The target is a 4-vinyl reductase (4VR) domain-containing protein from Clostridia.

Target sequence: MAEIAKINRPKLGRQVPLEVFRMLRLVGIRGGLPMGGKSITATVGREIGKNLGCNSLEELLQLLQTYRIGIPSILERSDNHLLIALDDCLVCKGMDNIGEKVCDLEGAIIEGALTAIIGKTVRVTEIKCNCNGDEACVYEVRIY

Starting minibinder sequence: DKDEITDFQLVIALKLAIAFKEASKKSGVSKKIIRDYLDALNKLKDYMDNNGIDKEEILSLFS

The two are predicted to dock like this:
């Protein structure tokens, strides 16, 4: 894998996979399925998050940046409540304001990962989004 | 912002593609969206082939 993966085709190959990702996420699932594919997005995201194997919030945030999902930061933190910003978001960065929040996949990934880390019920809701006119995606985390 | 796709992004894309295919059988998705989905899948397949990436092997990561 590693030696073959070093074959570099950065122009169309790299851009095509990212464009393909957004096509599947936004046009296929969100645009094509009933209710914007919200249930499927949540299920897939939570599964992915659970399987990351993170042991802490800090490790999760570093992993999101390492794998280029976005650049996370903590805006607010208390016992059972967090606000996490995600800059340069994989799904929405560079898109126009369409008046909707569209980054619930990343929220579901965070939810799945934190649920596994904490062992309690965790709910993550996207409360701000680049596609809704905000400067970054922001996720509210509630721990029960 | 980088042109490089990560293994994790590819896994996400493949899992989304699988989920869409299954859900679209139940939901009556438009012919245009099905065509756009198939075109995206072919591009993803070409990317994996050109980079020597095995679908089954990469899906085992993060699972």
């Amino acid at each position: 894998m590693a030696e073959i993966a070093k074959i570099n085709r950065p122009k169309l190959g790299r851009q095509v996979p990212l464009e393909v990702f957004r096509m599947l996420r936004l046009v296929g699932i969100r645009g094509g399925l009933p209710m914007g594919g919200k249930s499927i997005t949540a299920t897939v995201g939570r599964e992915i998050g659970k399987n990351l194997g993170c042991n802490s919030l800090e490790e999760l945030l570093q992993l999101l940046q390492t794998y280029r999902i976005g650049i996370p930061s903590i805006l607010e933190r208390s016992d059972n409540h967090l606000l996490i910003a995600l800059d340069d978001c994989l799904v929405c960065k560079g898109m126009d304001n369409i008046g909707e929040k569209v980054c619930d996949l990343e929220g579901a990934i965070i939810e799945g990962a934190l649920t596994a880390i904490i062992g309690k019920t965790v709910r993550v809701t996207e409360i701000k989004c680049n596609c809704n006119g905000d400067e970054a995606c922001v996720y509210e985390v509630r721990i029960y | 912002d980088k042109d490089e796709i990560t293994d994790f992004q590819l896994v996400i894309a493949l899992k989304l593609a699988i989920a869409f295919k299954e859900a679209s059988k139940k939901s009556g998705v438009s012919k245009k969206i099905i065509r756009d989905y198939l075109d995206a899948l072919n591009k993803l397949k070409d990317y994996m082939d050109n980079n020597g990436i095995d679908k089954e092997e990469i899906l085992s990561l993060f699972s």

Every structure described here was predicted, and every binding outcome was inferred from those predictions rather than measured.

## Variant 1: A23E and A40W

In the starting design, the first reference, A23 in binder helix 1 touched target L33, and A40 in helix 2 touched target M23 and L24. With A23E and A40W, the design was predicted to be a stronger binder, and it became the reference.

Binder E23 added target I40 to its contacts, W40 added target V20, and several other contacts shifted. The longer side chains probably covered hydrophobic surface that alanine had left open, although this variant could not separate their contributions.

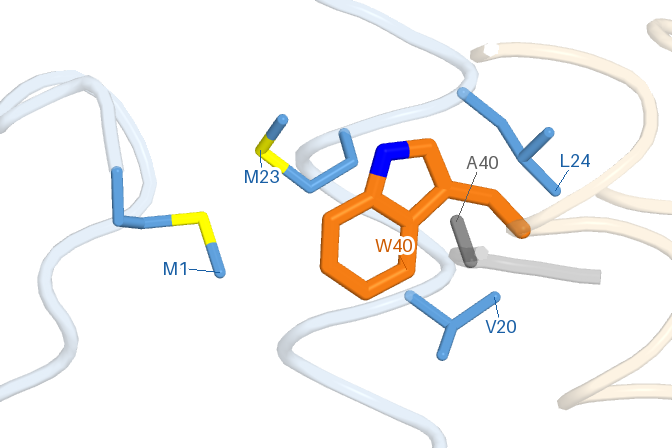
A40W near target V20, M23 and L24, with the old side chain in gray, the new one in orange and target residues in blue. Here and below, any dashes link polar atoms that lie close in one sampled model; the discussion ignores those that don't recur across predictions.

## Variant 2: Y37F

Y37F removed the hydroxyl from a helix 2 ring that lay against target L24 and G28. In silico, affinity was on par with the reference, which was retained. Phenylalanine touched the same residues, suggesting that the hydroxyl had contributed little.

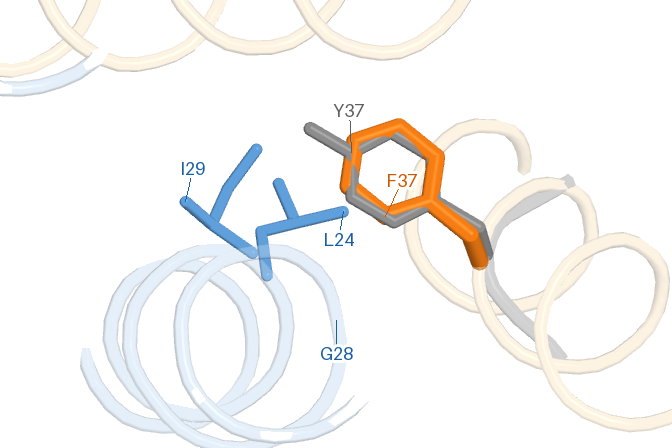
Y37F with target L24, G28 and I29.

## Variant 3: K2P and D7P

K2P lay in the binder's N-terminal loop and D7P at the start of helix 1, and neither original residue contacted the target consistently. With both prolines in place, affinity was expected to stay put, so the reference stood.

Binder P2 grazed target L18 and R68, while P7 rested on target I4. Proline often fits loops and the first turn of a helix, which may explain the tolerance.

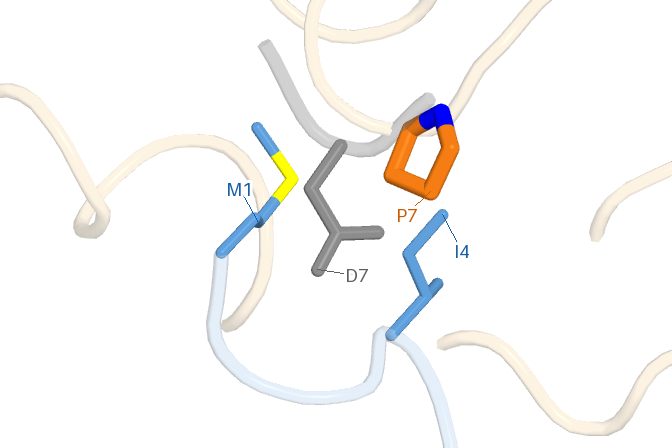
D7P with target M1 and I4.

## Variant 4: F8L

F8L shrank a helix 1 side chain seated among target I48, L52, Y67 and I69. What this mutation did was boost predicted binding by a large margin, and the variant became the reference.

Binder L8 kept all of those partners except target I48, and binder I12 now reached target I109. Leucine may have fitted this hydrophobic site better than a rigid ring, letting the helix settle against the target.

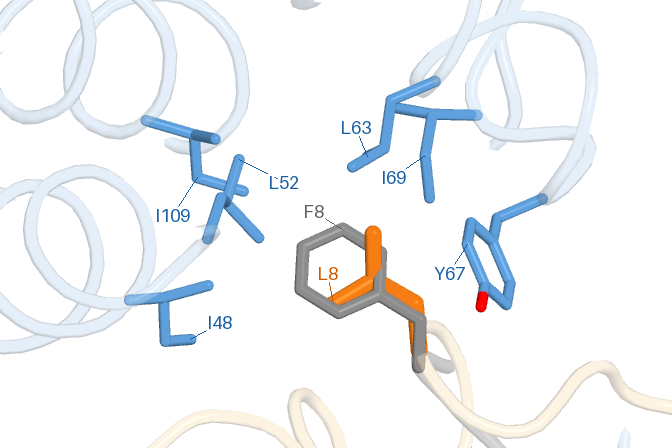
F8L among target I48, L52, Y67, I69 and I109.

## Variant 5: K43F

K43F replaced a helix 2 lysine that only brushed target V20. The variant showed essentially unchanged binding in the prediction and was not kept. Binder F43 found no consistent partner, so its hydrophobic surface apparently went unused in this setting.

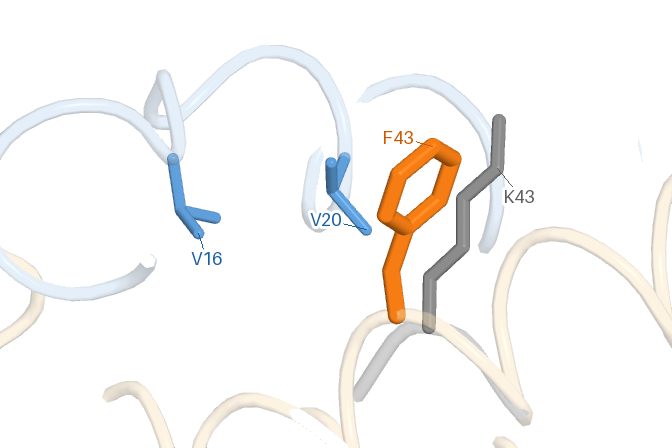
K43F with target V16 and V20.

## Variant 6: D1P, L41H and F62Y

D1P changed the binder's first residue, which made a backbone hydrogen bond to target R68. L41H changed a helix 2 residue that skimmed target L24, and F62Y altered a C-terminal loop residue resting on target L52 and Y67. This variant was modelled as a weaker binder than the reference and was dropped.

Binder P1 lost steady contact, H41 remained marginal, and Y62 exchanged target Y67 for N51. The added hydroxyl may have displaced the ring, but the loss could not be assigned to any one mutation.

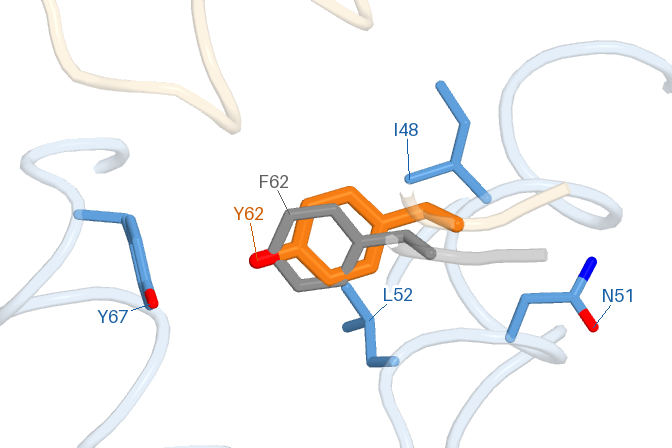
F62Y with target I48, N51, L52 and Y67.

## Variant 7: K2P

K2P was next made alone, in a reference where binder K2 formed a backbone hydrogen bond to target R68. Computed affinity matched that of the reference, which stayed in place. Proline preserved the bond, consistent with an interaction that did not need the lysine side chain.

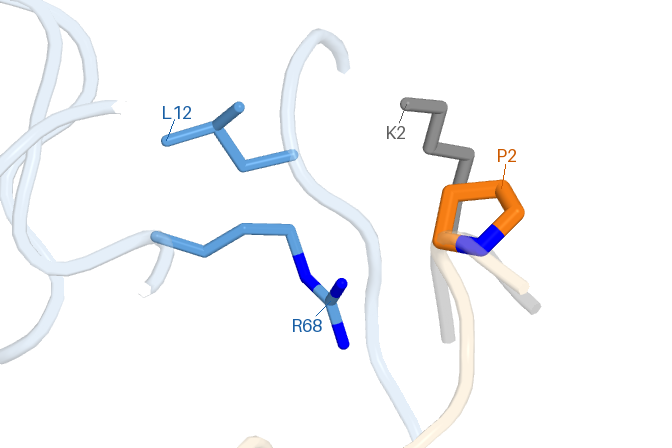
K2P with target L12 and R68.

## Variant 8: I12Y and F20K

I12Y and F20K both fell in helix 1, where I12 contacted target F21, I48 and I109, and F20 covered target G28, I29 and L33. With this pair, affinity was expected to decrease sharply, and the variant was discarded.

The binder could not be placed reliably on the target, so there were no new contacts to interpret. Tyrosine may have crowded one hydrophobic site, and lysine may have brought an unpaired charge into the other. Either or both could have been responsible.

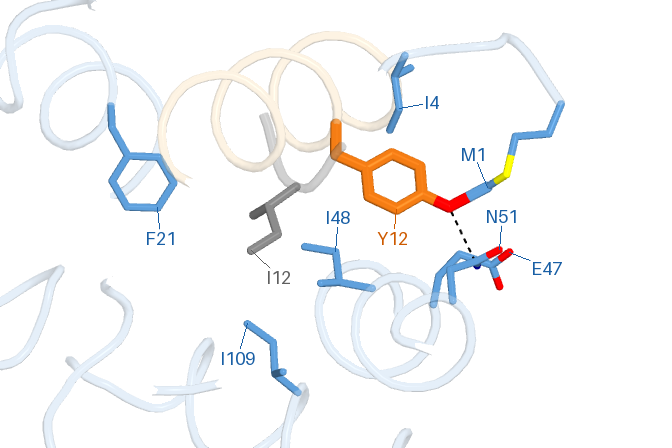
I12Y with target F21, E47, I48 and I109.

## Variant 9: K2I, E23Q and L41H

This variant combined K2I, E23Q and L41H. Binder K2 had its backbone bond to target R68, E23 lay against target L33 and I40, and L41 just reached target L24. What the mutations did, basically, was leave predicted binding as it was, and none was carried forward.

Binder I2 only grazed target R68, Q23 kept the glutamate's partners, and H41 had no steady contact. The charge at position 23 therefore seemed dispensable. The tolerance of L41H here also pointed toward D1P or F62Y as the likelier cause of the decline in variant 6.

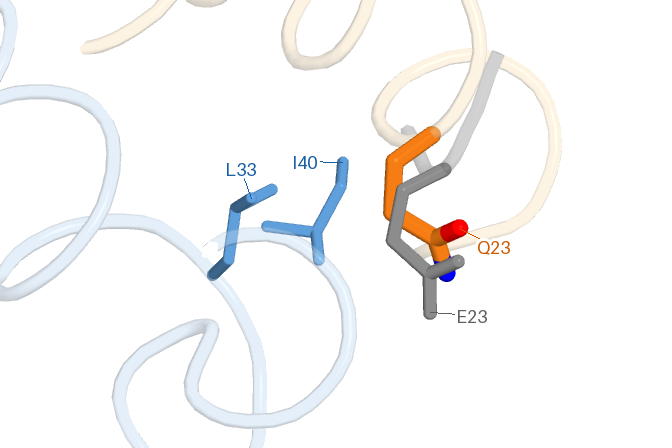
E23Q with target L33 and I40.

## Variant 10: F62L

F62L removed the aromatic ring that the binder's C-terminal loop laid on target L52 and Y67. The variant showed reduced binding in the model and was set aside.

Binder L62 touched target I48, N51 and L52 and made a backbone hydrogen bond to that asparagine. Like Y62 before it, however, it lost target Y67. This shared loss suggested that phenylalanine's contact with the tyrosine was worth more than the replacement contacts.

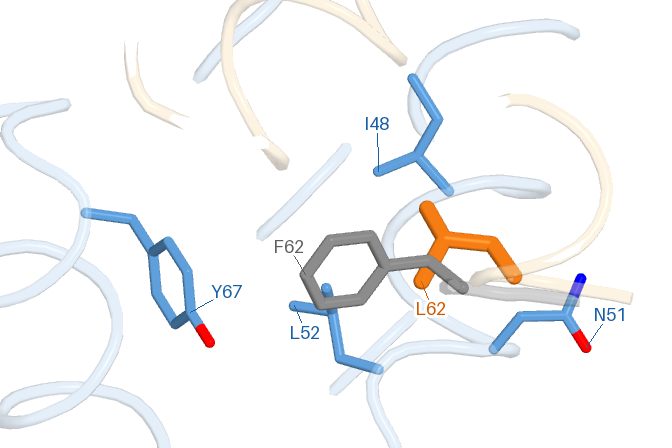
F62L with target I48, N51, L52 and Y67.

## Variant 11: S27E and K43F

S27E changed a residue in the loop between the binder's helices that touched target P34, while K43F again replaced the lysine at the edge of target V20. The variant was predicted to be an equally effective binder, leaving the reference unchanged.

Binder E27 stayed on target P34, and F43 now leaned on target V20. That small patch of contact was apparently too little to shift the outcome.

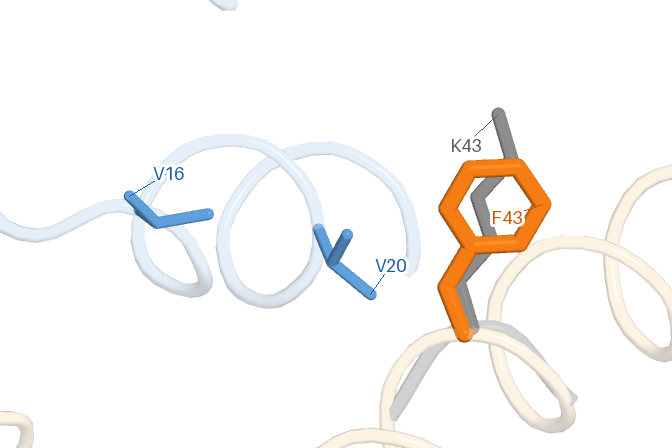
K43F beside target V16 and V20.

## Variant 12: T6L

T6L replaced the threonine just before helix 1, which hydrogen-bonded to the backbone of target Y67 and nestled against target Y67 and R68. In silico, affinity declined steeply relative to the reference, and the mutation was rejected.

Binder L6 lay against target R14, Q15 and V16 instead. Binder K2 and E4 lost their backbone bonds to target R68, and I5 left target P17. Leucine has no hydroxyl, so it probably could not anchor the loop as threonine had. A new bond from binder Q9 to the backbone of target Y67 did not compensate.

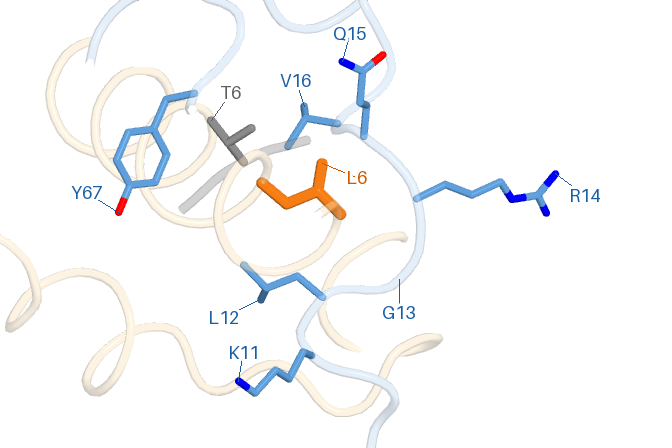
T6L with target R14, Q15, V16 and Y67.

## Variant 13: Q9R

Q9R changed a helix 1 glutamine that hydrogen-bonded to the backbone of target R68 and touched target L90. With arginine there, affinity was expected to fall greatly, so the reference was retained.

Binder R9 still touched target L90 but bonded to the backbone of target V16. Although binder Y47 gained hydrogen bonds, the N-terminal loop lost the same contacts at K2, E4 and I5 as with T6L. Glutamine's length and bonding geometry probably helped hold this end of the binder in register.

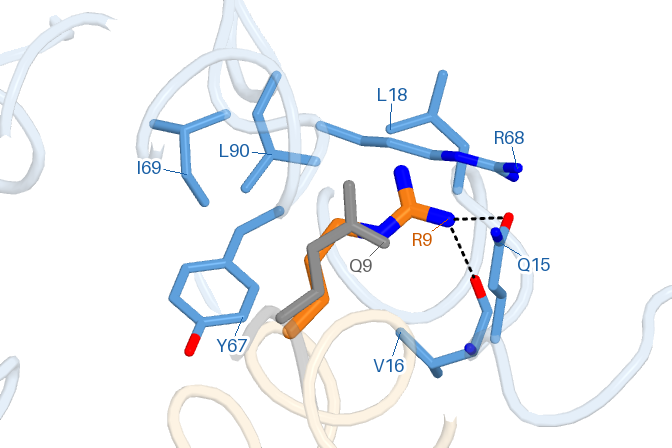
Q9R with target V16, Y67, R68 and L90.

## Variant 14: W40V

W40V shortened the helix 2 side chain that now spanned target M23, L24 and V27. Its effect was to reduce predicted binding, and tryptophan was kept.

Binder V40 touched target V20, M23 and L24 but fell short of target V27. A broad ring seemed to cover this stretch of target helix better than a small side chain, in agreement with variant 1.

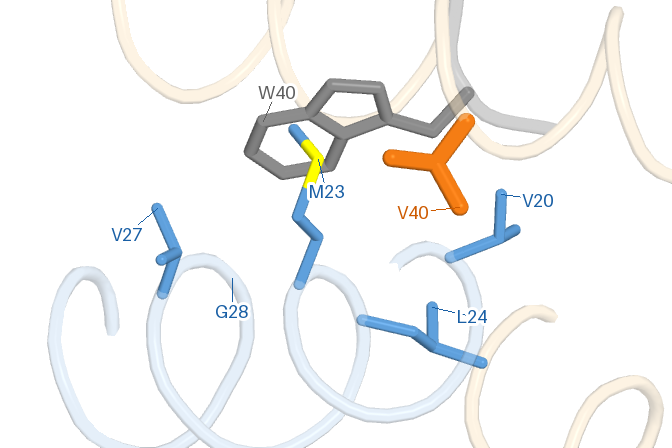
W40V with target V20, M23, L24 and V27.

## Variant 15: I33L

I33L moved the branch point of a binder helix 2 side chain that sat on target G32. The variant showed about the same computed binding and was not adopted. Leucine made the same contact, suggesting that the surface at this glycine accepted either shape.

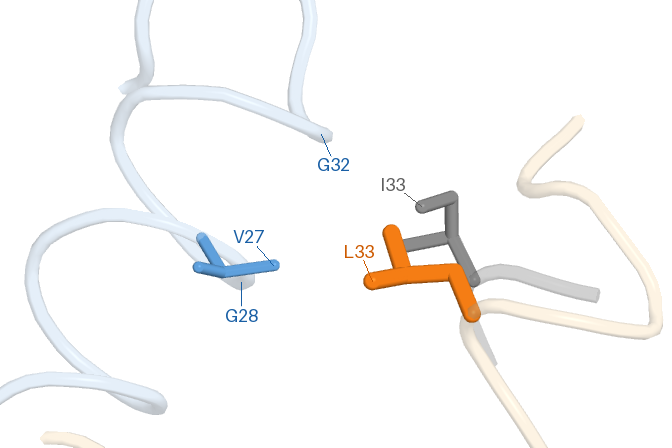
I33L with target V27, G28 and G32.

## Variant 16: I5F, K43F and S63Q

I5F changed an N-terminal loop residue that touched target P17. It came with K43F and the C-terminal S63Q, whose original residues brushed target V20 and N51, respectively. This variant was predicted to be a stronger binder and became the reference.

Binder F5 reached target F21 as well as P17, and F43 spread across target L12, Q15, V16, P17 and V20, while Q63 stayed peripheral. Since K43F alone had made no clear difference, the gain probably depended on its companions. Both new rings met target P17 and may have worked together, though I5F could also have acted alone.

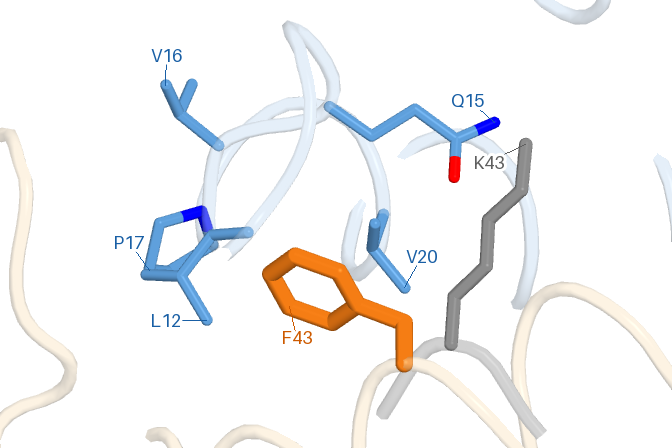
K43F with target L12, Q15, V16, P17 and V20.

## Variant 17: V29K

V29K put a charge in the loop between the binder's helices, where valine lightly touched target G32 and L33. In silico, affinity dropped far below that of the reference, and the mutation was discarded.

Binder K29 skimmed target G32 and P34. Meanwhile, binder S27 lost target P34, L16 lost target R25, and F43 lost target P17. Valine's own faint contacts did not explain so large an effect; it may have supported the loop's shape and thus the placement of both helices.

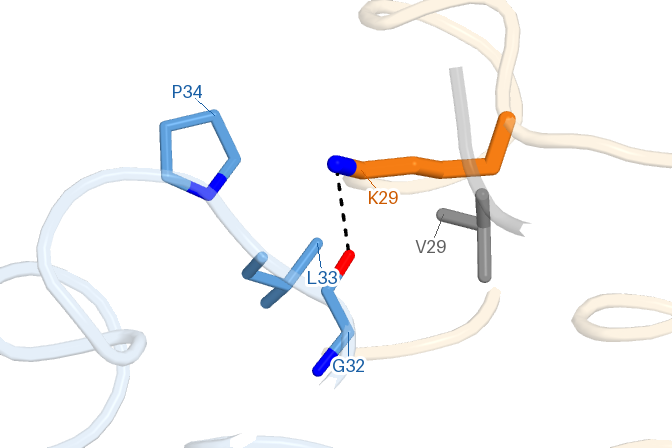
V29K with target G32, L33 and P34.

## The final design

Variant 16 was the best design overall, with predicted binding far better than that of the starting design. It carried I5F, F8L, A23E, A40W, K43F and S63Q.

Final sequence: DKDEFTDLQLVIALKLAIAFKEESKKSGVSKKIIRDYLDWLNFLKDYMDNNGIDKEEILSLFQ

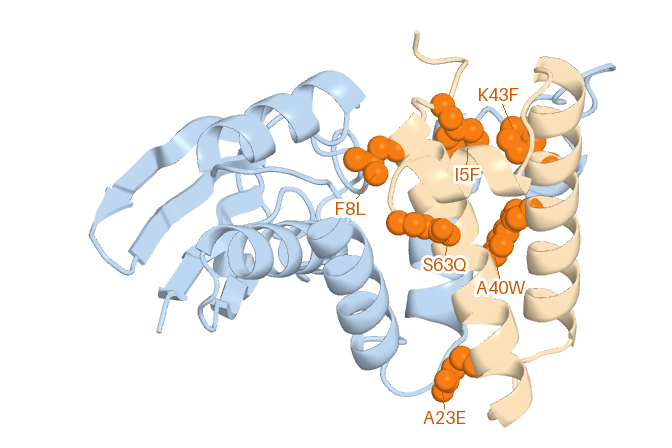
The whole final complex, with the target in pale blue, the binder in pale orange and side chains that differ from the start as orange spheres.

## What the target wanted

The predictions favored a largely hydrophobic face on binder helix 1, carried by L8, I12, L16 and F20, with K15 forming a salt bridge to target E47 alongside. Side-chain size had to suit the site. Leucine did much better than phenylalanine at binder position 8, whereas phenylalanine did better than leucine at position 62, although both positions faced target L52. Helix 2 favored a broad tryptophan at position 40, and phenylalanines at positions 5 and 43, around target P17, were part of a favorable combination.

The predictions also favored precise polar anchors, with binder T6 and Q9 bonding to the backbone of target Y67 and R68. Binder positions 2, 7, 23, 27, 33 and 37 tolerated the substitutions tried. The changes to avoid were swapping those anchors for hydrophobic or longer charged residues, shrinking W40, replacing F62, placing lysine at position 29, and combining tyrosine at position 12 with lysine at position 20.